User: The target is Holliday junction resolvase: MDSVTITIPGAAMGKGRPRIGKTRSGQAIAFTPKPTKTREGVVASLAMDAMGSRDPFSGPVEMVLSAVLPIPKSWPKKRQAAALSGEERPTTKPDLDNIAKLIWDGLNSIVYSDDKQIVRLTADKRYGVNPVTVVTVREIARAP

The starting nanobody, numbered sequentially along its chain: EVQLVESGGGLVQAGGSLRLSCVASGIIVSSSAMAWYRQPPGNERDWVATIHRDRTYYADSVKGRFTVSRDNAKNTLYLQMNSLEPEDTATYYCWDNKGRIWGQGTLVTVSS

Folding the sequences together gives this model.
């Protein structure tokens, strides 16, 4: 079974809320904010690099996503220690589902054709001293 | 062994320019997604720019002022920084995606 791992240094970004705009005819449309599109492009570049010459995975896949968020420097030292040990976990933005959505969109057509191929997702966010997001996508073996 | 060595940092007045270099050994810079990050004093390491193949990406805070590039013959990644502001003060790091390795950093101080 094949897999790929993408490492994205720095604090995780979540997919931004679609903004409501209007066409010239006045119809409402939704669009992705520019910072989100830029970050999706970076994720895509990292994914292309990690895939090398491989074709996108064609069957069901599993995704494991780990996001390490920075510990606020303004917190008391005792609270910073609790964050580092895992006693306190991040309950603020970015939301874990939005982190995952940005990653899914960045990997489309590179790691897999469409993110509906993801049939198992394990995702976690925690505090740490070295902010990073690590994403692993694995092919799932088909039963005979 | 992959090594990344940044240079070109220093003290510059606001509005000035600097060019940072990241010389790589043990990897071919043109075959990897490579990036610049910066760490302001007392803060986290923030993404600045990424180059991969013919594509470049920039953080909003530097777009239009900074340009990432590479020289394949010298196996070197560059960051051209123009119109520098005091907020650009940081240690700048080179990142190689394939090797998952950082350089040692080069300090840039922008005075007003």
């Amino acid at each position: 079974m094949d897999s790929v791992t993408i490492t994205i240094p720095g604090a995780a970004m979540g997919k931004g809320r679609p903004r409501i705009g209007k066409t010239r005819s006045g119809q409402a449309i939704a669009f992705t904010p520019k910072p989100t599109k830029t970050r999706e492009g970076v994720v895509a570049s990292l994914a292309m690099d990690a895939m090398g010459s491989r074709d996108p995975f064609s069957g069901p896949v599993e995704m494991v996503l780990s996001a390490v968020l920075p510990i606020p420097k303004s917190w008391p030292k005792k609270r910073q220690a609790a964050a580092l040990s895992g006693e306190e976990r991040p309950t603020t933005k970015p939301d874990l589902d939005n982190i995952a959505k940005l990653i899914w969109d960045g990997l489309n057509s590179i790691v897999y054709s469409d993110d509906k191929q993801i049939v198992r997702l394990t995702a976690d966010k925690r505090y740490g001293v070295n902010p990073v997001t690590v994403v692993t996508v694995r092919e799932i073996a088909r039963a005979p | 062994e992959v090594q990344l060595v940044e240079s070109g940092g220093g003290l510059v007045q606001a509005g000035g320019s600097l060019r940072l270099s990241c010389v790589a050994s043990g990897i071919i810079v043109s075959s990897s997604a490579m990036a610049w990050y910066r760490q302001p004093p007392g803060n986290e390491r923030d993404w600045v720019a990424t180059i991969h193949r013919d594509r470049t990406y920039y953080a909003d805070s530097v777009k239009g002022r900074f340009t990432v590039s590479r020289d394949n013959a010298k196996n070197t990644l560059y960051l051209q920084m123009n119109s520098l502001e005091p907020e650009d003060t940081a240690t700048y790091y080179c990142w190689d995606n394939k090797g998952r390795i950082w350089g040692q950093g080069t300090l840039v101080t922008v005075s007003s």

All structures and mutation effects here are inferred from computational predictions, not measured.

Round 1 is S32N/H52Y/Y58M. Binder H52 rests against target S45 and M48, while S32 and Y58 graze target D49 and T38, respectively. Gain, loss, or wash?

Reply: A large predicted loss, with no reliable placement of the binder. Tyrosine may be too long at 52, but any of the three mutations could be responsible. The starting sequence remains the working design.

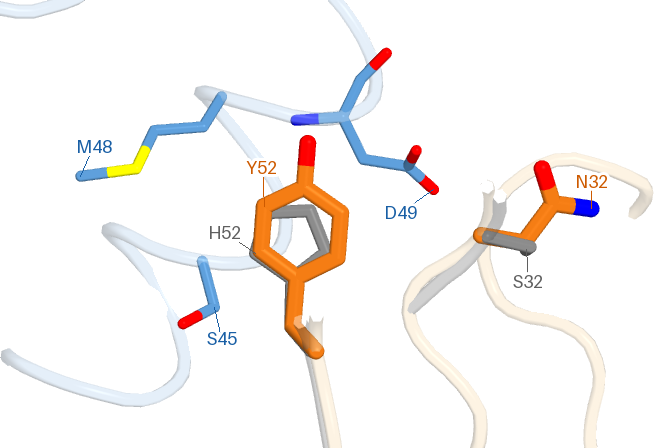
H52Y and S32N on the earlier pose, with old side chains gray, new ones orange, and target S45, M48 and D49 blue. Only one of the repeated predictions is pictured each time, with dashes for its possible hydrogen bonds; the description keeps to bonds found in a majority of the models.

User: Assume S31K/K98R is introduced. S31 in CDR1 brushes target D49, and K98 in CDR3 forms a salt bridge with it. Is binding predicted to drop?

Reply: No, it's predicted to rise, and this becomes the working design. R98 keeps the salt bridge, while K31 only brushes D49. Extra positive charge near that aspartate may help, as may arginine's broader charged group.

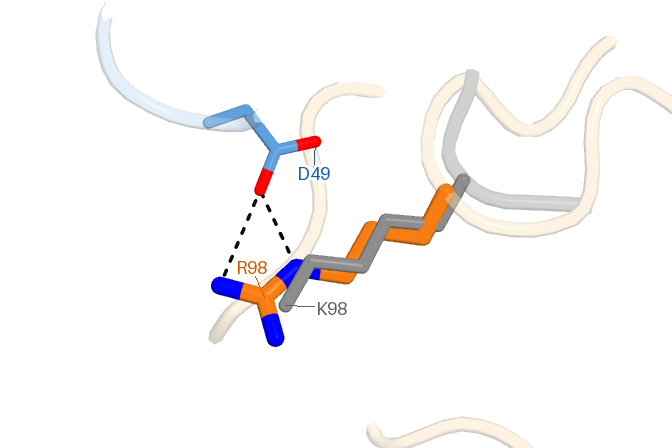
K98R beside target D49.

User: Rank N97L/R98K against the working design. Binder N97 hydrogen-bonds to target D49 and the L46 backbone, and R98 pairs with D49.

Reply: The working design is predicted to bind far more strongly, and the variant has no dependable pose. Leucine's side chain cannot make asparagine's hydrogen bonds, a likelier cause than restoring lysine at 98.

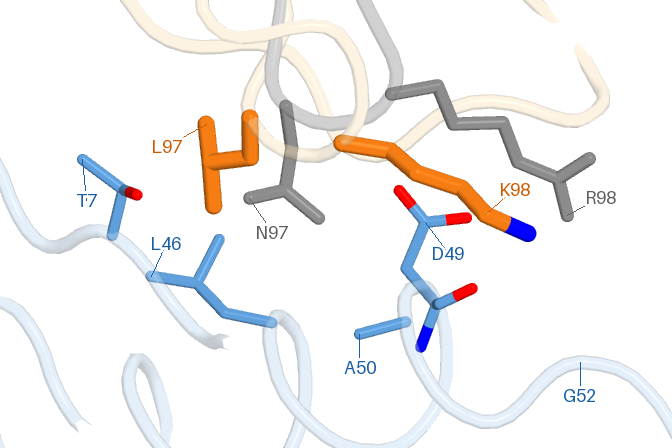
N97L/R98K on the earlier pose, near target L46 and D49.

User: Quick check on S32N/A33S/R98S: gain, loss, or wash? All three meet target D49: S32 lightly, A33 through a backbone hydrogen bond, and R98 through its salt bridge.

Reply: A large computed loss, with no settled binding mode. Serine at 98 gives up the charge pairing, and serine at 33 may disturb a close fit.

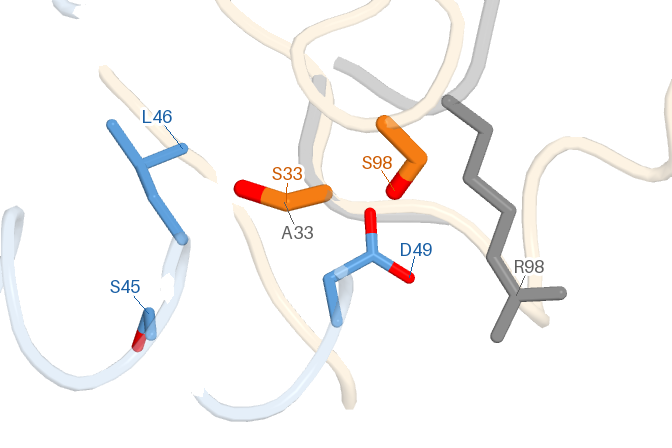
A33S and R98S on the earlier pose, near target S45, L46 and D49.

User: Suppose R55N/R98K is introduced. R55 in CDR2 skims target S45 and M48, and R98 pairs with target D49. Is binding predicted to drop?

Reply: Yes, sharply, and the binder's position becomes uncertain. The contacts don't explain this well, since R55 touches little and lysine keeps the charge at 98.

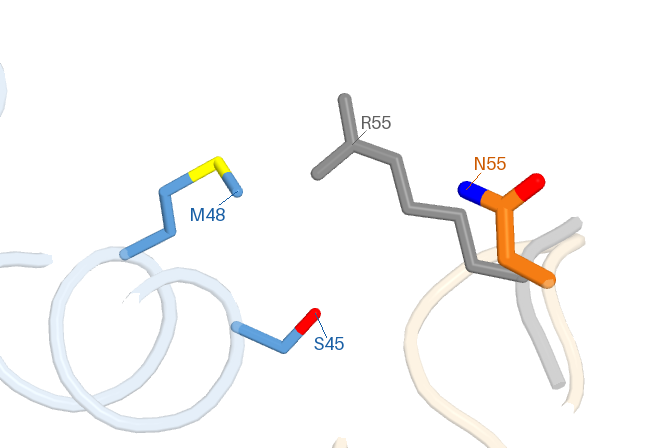
R55N on the earlier pose, near target S45 and M48.

User: Which is predicted to bind more strongly, Y57F/G99A or the working design? Y57 in CDR2 lies against target T38, G41 and V42, hydrogen-bonding to S45 and the G41 backbone. Binder G99 makes no consistent contact.

Reply: The working design, by a wide predicted margin. The binder shifts, and F57 touches only target G41. Removing the hydroxyl may loosen the ring in this setting, though G99A could also alter CDR3.

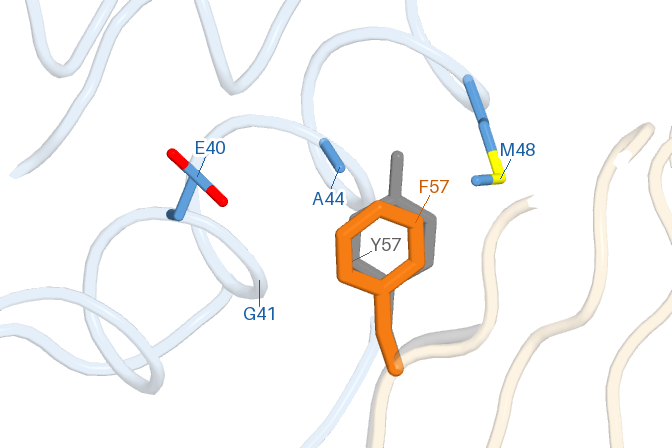
Y57F near target E40, G41, A44 and M48, with the old binder laid onto the new pose.

User: Y57F/R100V pairs that ring mutation with one at CDR3's R100, which touches target T5 and hydrogen-bonds to its backbone. Gain, loss, or wash?

Reply: A large predicted loss, without a trustworthy pose. Both mutations remove hydrogen-bonding groups. Y57F is common to this round and the previous one, suggesting it is costly with its present neighbors.

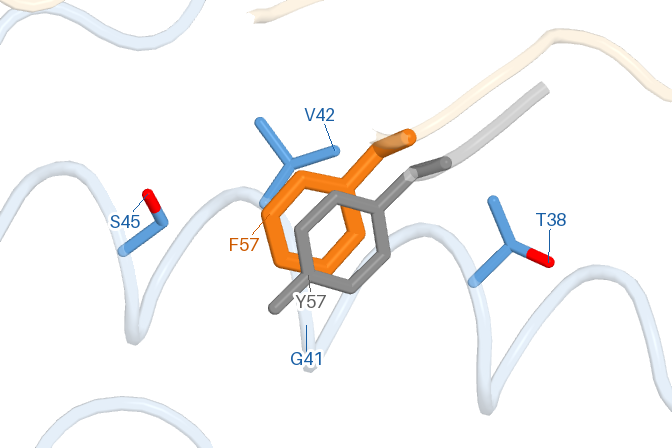
Y57F with target T38, G41, V42 and S45.

User: Assume H52K/R98K/R100L goes in. Binder H52 hydrogen-bonds to target S45 and touches M48, while R98 and R100 engage target D49 and T5. Is binding expected to fall?

Reply: Yes, steeply, and no clear complex emerges. A flexible, charged lysine may be a poor substitute for a ring against this helix, although H52K isn't tested alone.

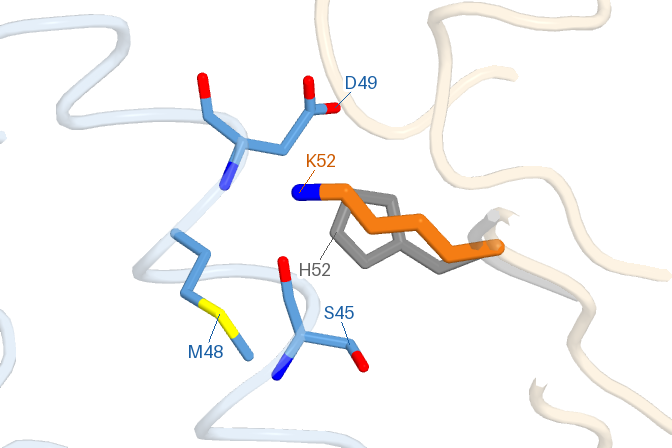
H52K on the earlier pose, near target S45, M48 and D49.

User: Rank H52F/Y57F against the working design. Both existing CDR2 rings lie along the target helix and hydrogen-bond to its S45.

Reply: The variant is predicted to be stronger and becomes the working design. F52 contacts target S45, M48 and now D49, while F57 sits on G41 and V42. The rings' hydrogen bonds are gone. Since Y57F fares badly alongside H52, the positions may be coupled, with two nonpolar rings suiting this surface better than histidine beside phenylalanine.

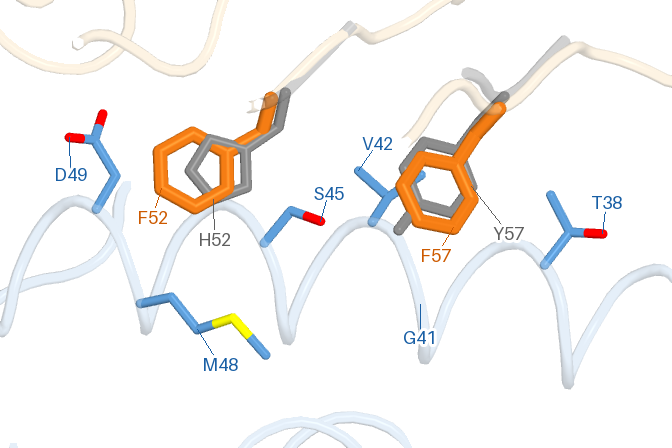
H52F/Y57F with target T38, G41, V42, S45, M48 and D49.

User: Quick check on F57L/R100P, where F57 covers target G41 and V42 and R100 holds target T5. Gain, loss, or wash?

Reply: A large modelled loss, leaving the placement unresolved. Leucine lacks a flat face to lay over the target's glycine, and proline may distort the CDR3 backbone.

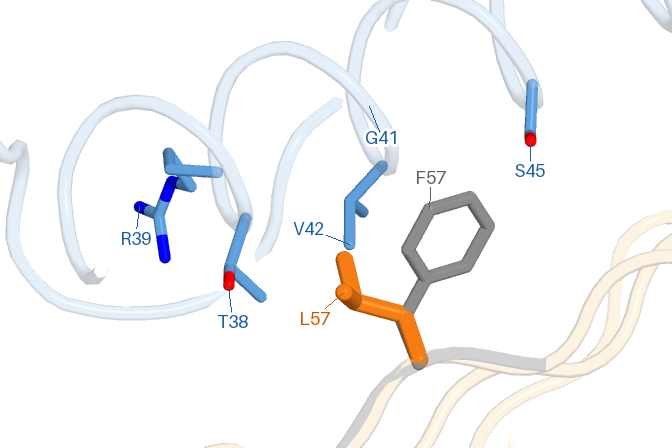
F57L on the earlier pose, near target G41 and V42.

User: Suppose T50E/R100T is introduced. T50 in CDR2 touches target V42, and R100 bonds to the target's T5 backbone. Is binding predicted to drop?

Reply: Yes, a long way, with no credible pose. Burying glutamate's charge against a valine is a plausible cause, though the effect of R100T can't be separated.

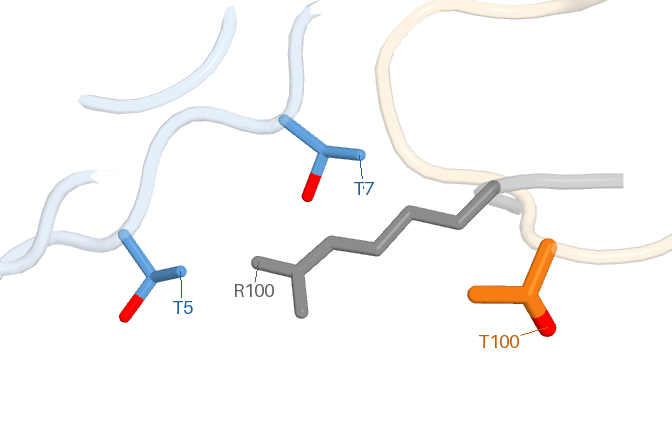
R100T on the earlier pose, near target T5 and T7.

User: How does S32E/R98E rank against the working design? Binder S32 grazes target D49, and R98 forms the salt bridge to it.

Reply: The working design is predicted to be far stronger, and the variant finds no definite position. Two new carboxylates probably repel D49 where arginine attracts it.

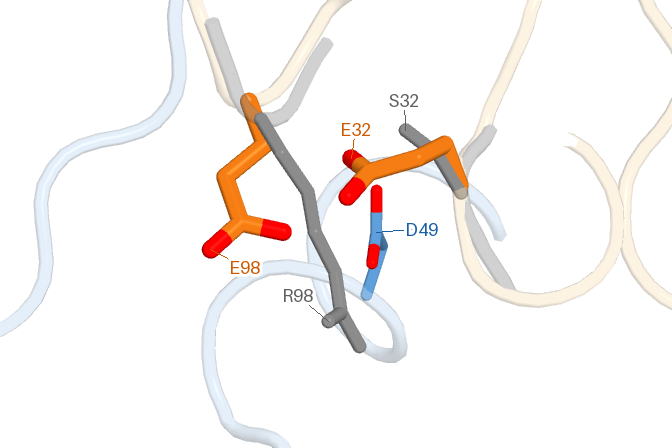
S32E/R98E on the earlier pose, beside target D49.

User: K31Y/A33R/R98N: gain, loss, or wash? Binder K31 skims target D49, A33 sits against it with a backbone hydrogen bond, and R98 pairs with its charge.

Reply: A large predicted loss, with no reliable contacts to inspect. Asparagine cannot keep the salt bridge, and arginine at 33 may be too bulky to supply a replacement.

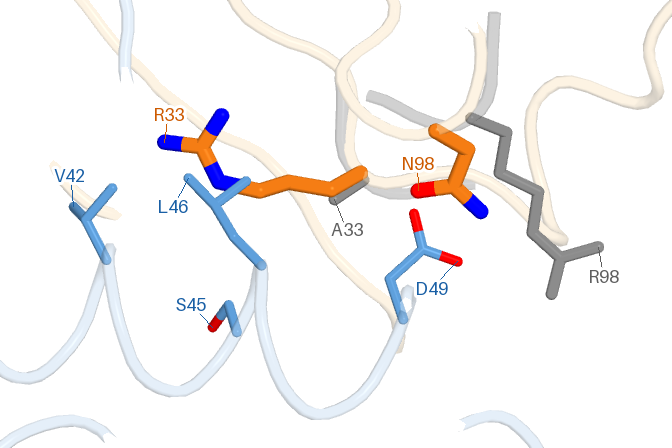
A33R and R98N on the earlier pose, near target V42, S45, L46 and D49.

User: Assume R98K/G99A/R100V is introduced in CDR3. R98 pairs with target D49, G99 has no regular partner, and R100 contacts target T5. Is binding predicted to drop?

Reply: No, it's predicted to rise, and all three enter the working design. K98 keeps the salt bridge and adds a hydrogen bond to the target's D49 backbone. V100 rests on target T7 instead of T5, while A99 still has no steady contact. Valine's compact, branched side chain may suit that strand. Each mutation also appears in an earlier losing combination, so context seems to matter, and none earns the credit alone.

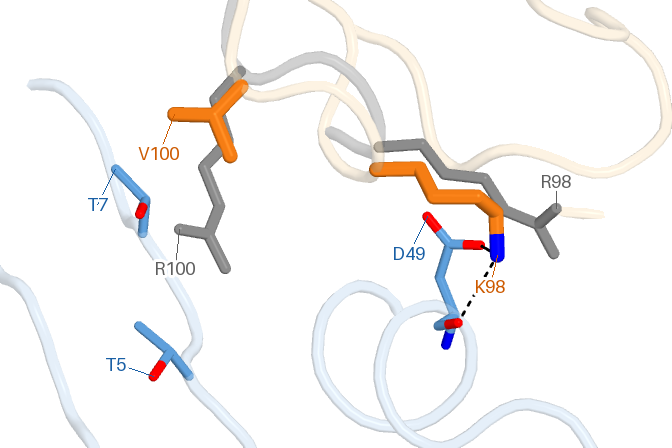
R98K and R100V with target T5, T7 and D49.

User: Rank R55W/N97G against the working design. Binder R55 leans on target M48, and N97 hydrogen-bonds to target D49 and the L46 backbone.

Reply: The predictions strongly favor the working design and leave the variant's pose uncertain. Glycine removes the bonding side chain and may loosen the loop. This fits the N97L round, though a bulky W55 could also contribute.

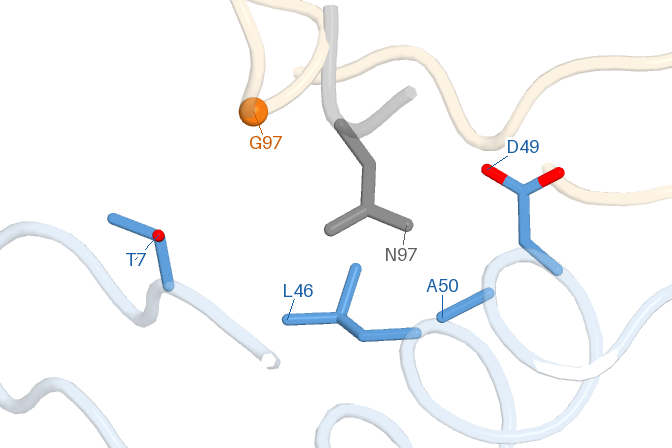
N97G on the earlier pose, near target L46 and D49.

User: Quick check on R55Q/F57H. Binder R55 touches target M48, and F57 now covers target T38, G41 and V42. Gain, loss, or wash?

Reply: A predicted wash, so the working design stays. Q55 hydrogen-bonds to target S45, and H57 bonds to the G41 backbone while touching G41 and V42. Binder T50 loses its contact with V42. The new polar bonds may roughly offset the lost packing.

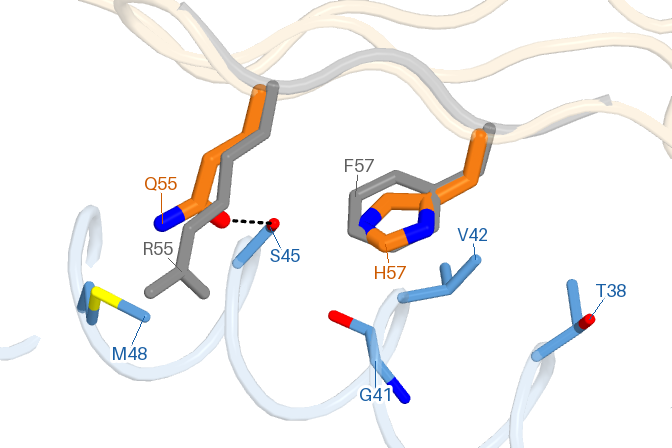
R55Q/F57H with target T38, G41, V42, S45 and M48.

User: Suppose S32A/T50I goes in. Binder S32 brushes target D49, and T50 sits against target V42. Is binding expected to fall?

Reply: Yes, heavily, with no convincing complex. Isoleucine suits valine chemically, so its extra bulk or missing hydroxyl may be the problem. S32A could also unsettle CDR1.

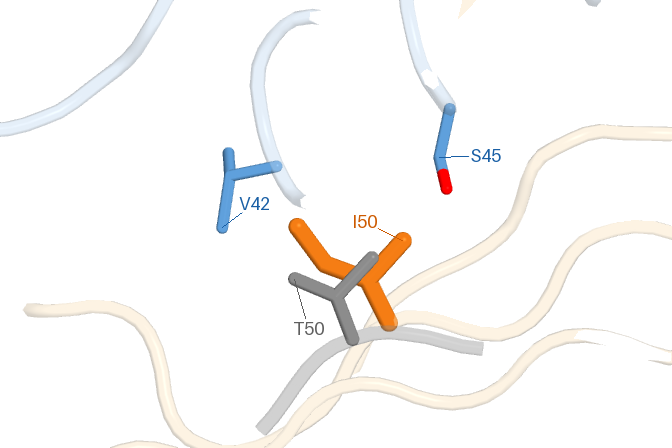
T50I with target V42 and S45.

User: Which design comes out best, and what does this target want?

Reply: The best carries S31K/H52F/Y57F/G99A/R100V, with position 98 back at lysine. It is predicted to bind far better than the start, through a confidently modelled interface: EVQLVESGGGLVQAGGSLRLSCVASGIIVSKSAMAWYRQPPGNERDWVATIFRDRTFYADSVKGRFTVSRDNAKNTLYLQMNSLEPEDTATYYCWDNKAVIWGQGTLVTVSS

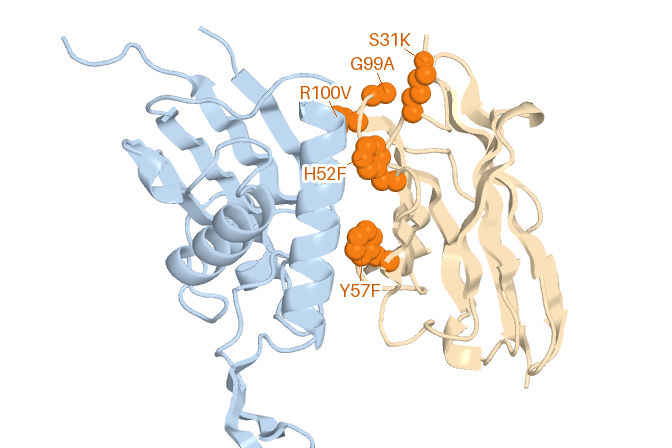
The final complex, with the target pale blue, the binder pale orange, and side chains that differ from the start as orange spheres.

The predictions favor surrounding target D49 with a small residue at binder position 33, a hydrogen-bonding asparagine at 97, and lysine or arginine at 98. Along the same helix, they favor phenylalanines at 52 and 57 together, with threonine at 50. Histidine at 57 is tolerated alongside Q55.

Binder V100 and W95 meet the target strand at T7, while W95 and framework Y37 and W102 gather around target P9. Framework W47 covers target T38 and V42. These tryptophans and Y37 are never varied, so their role rests on modelled contacts alone.

Because every round combines mutations, the cautions are inferences. The predictions disfavor acidic residues near target D49 or V42, extra bulk at binder 33 or 50, replacing N97, losing the positive charge at 98, removing either ring at 52 or 57, and placing F57 beside H52.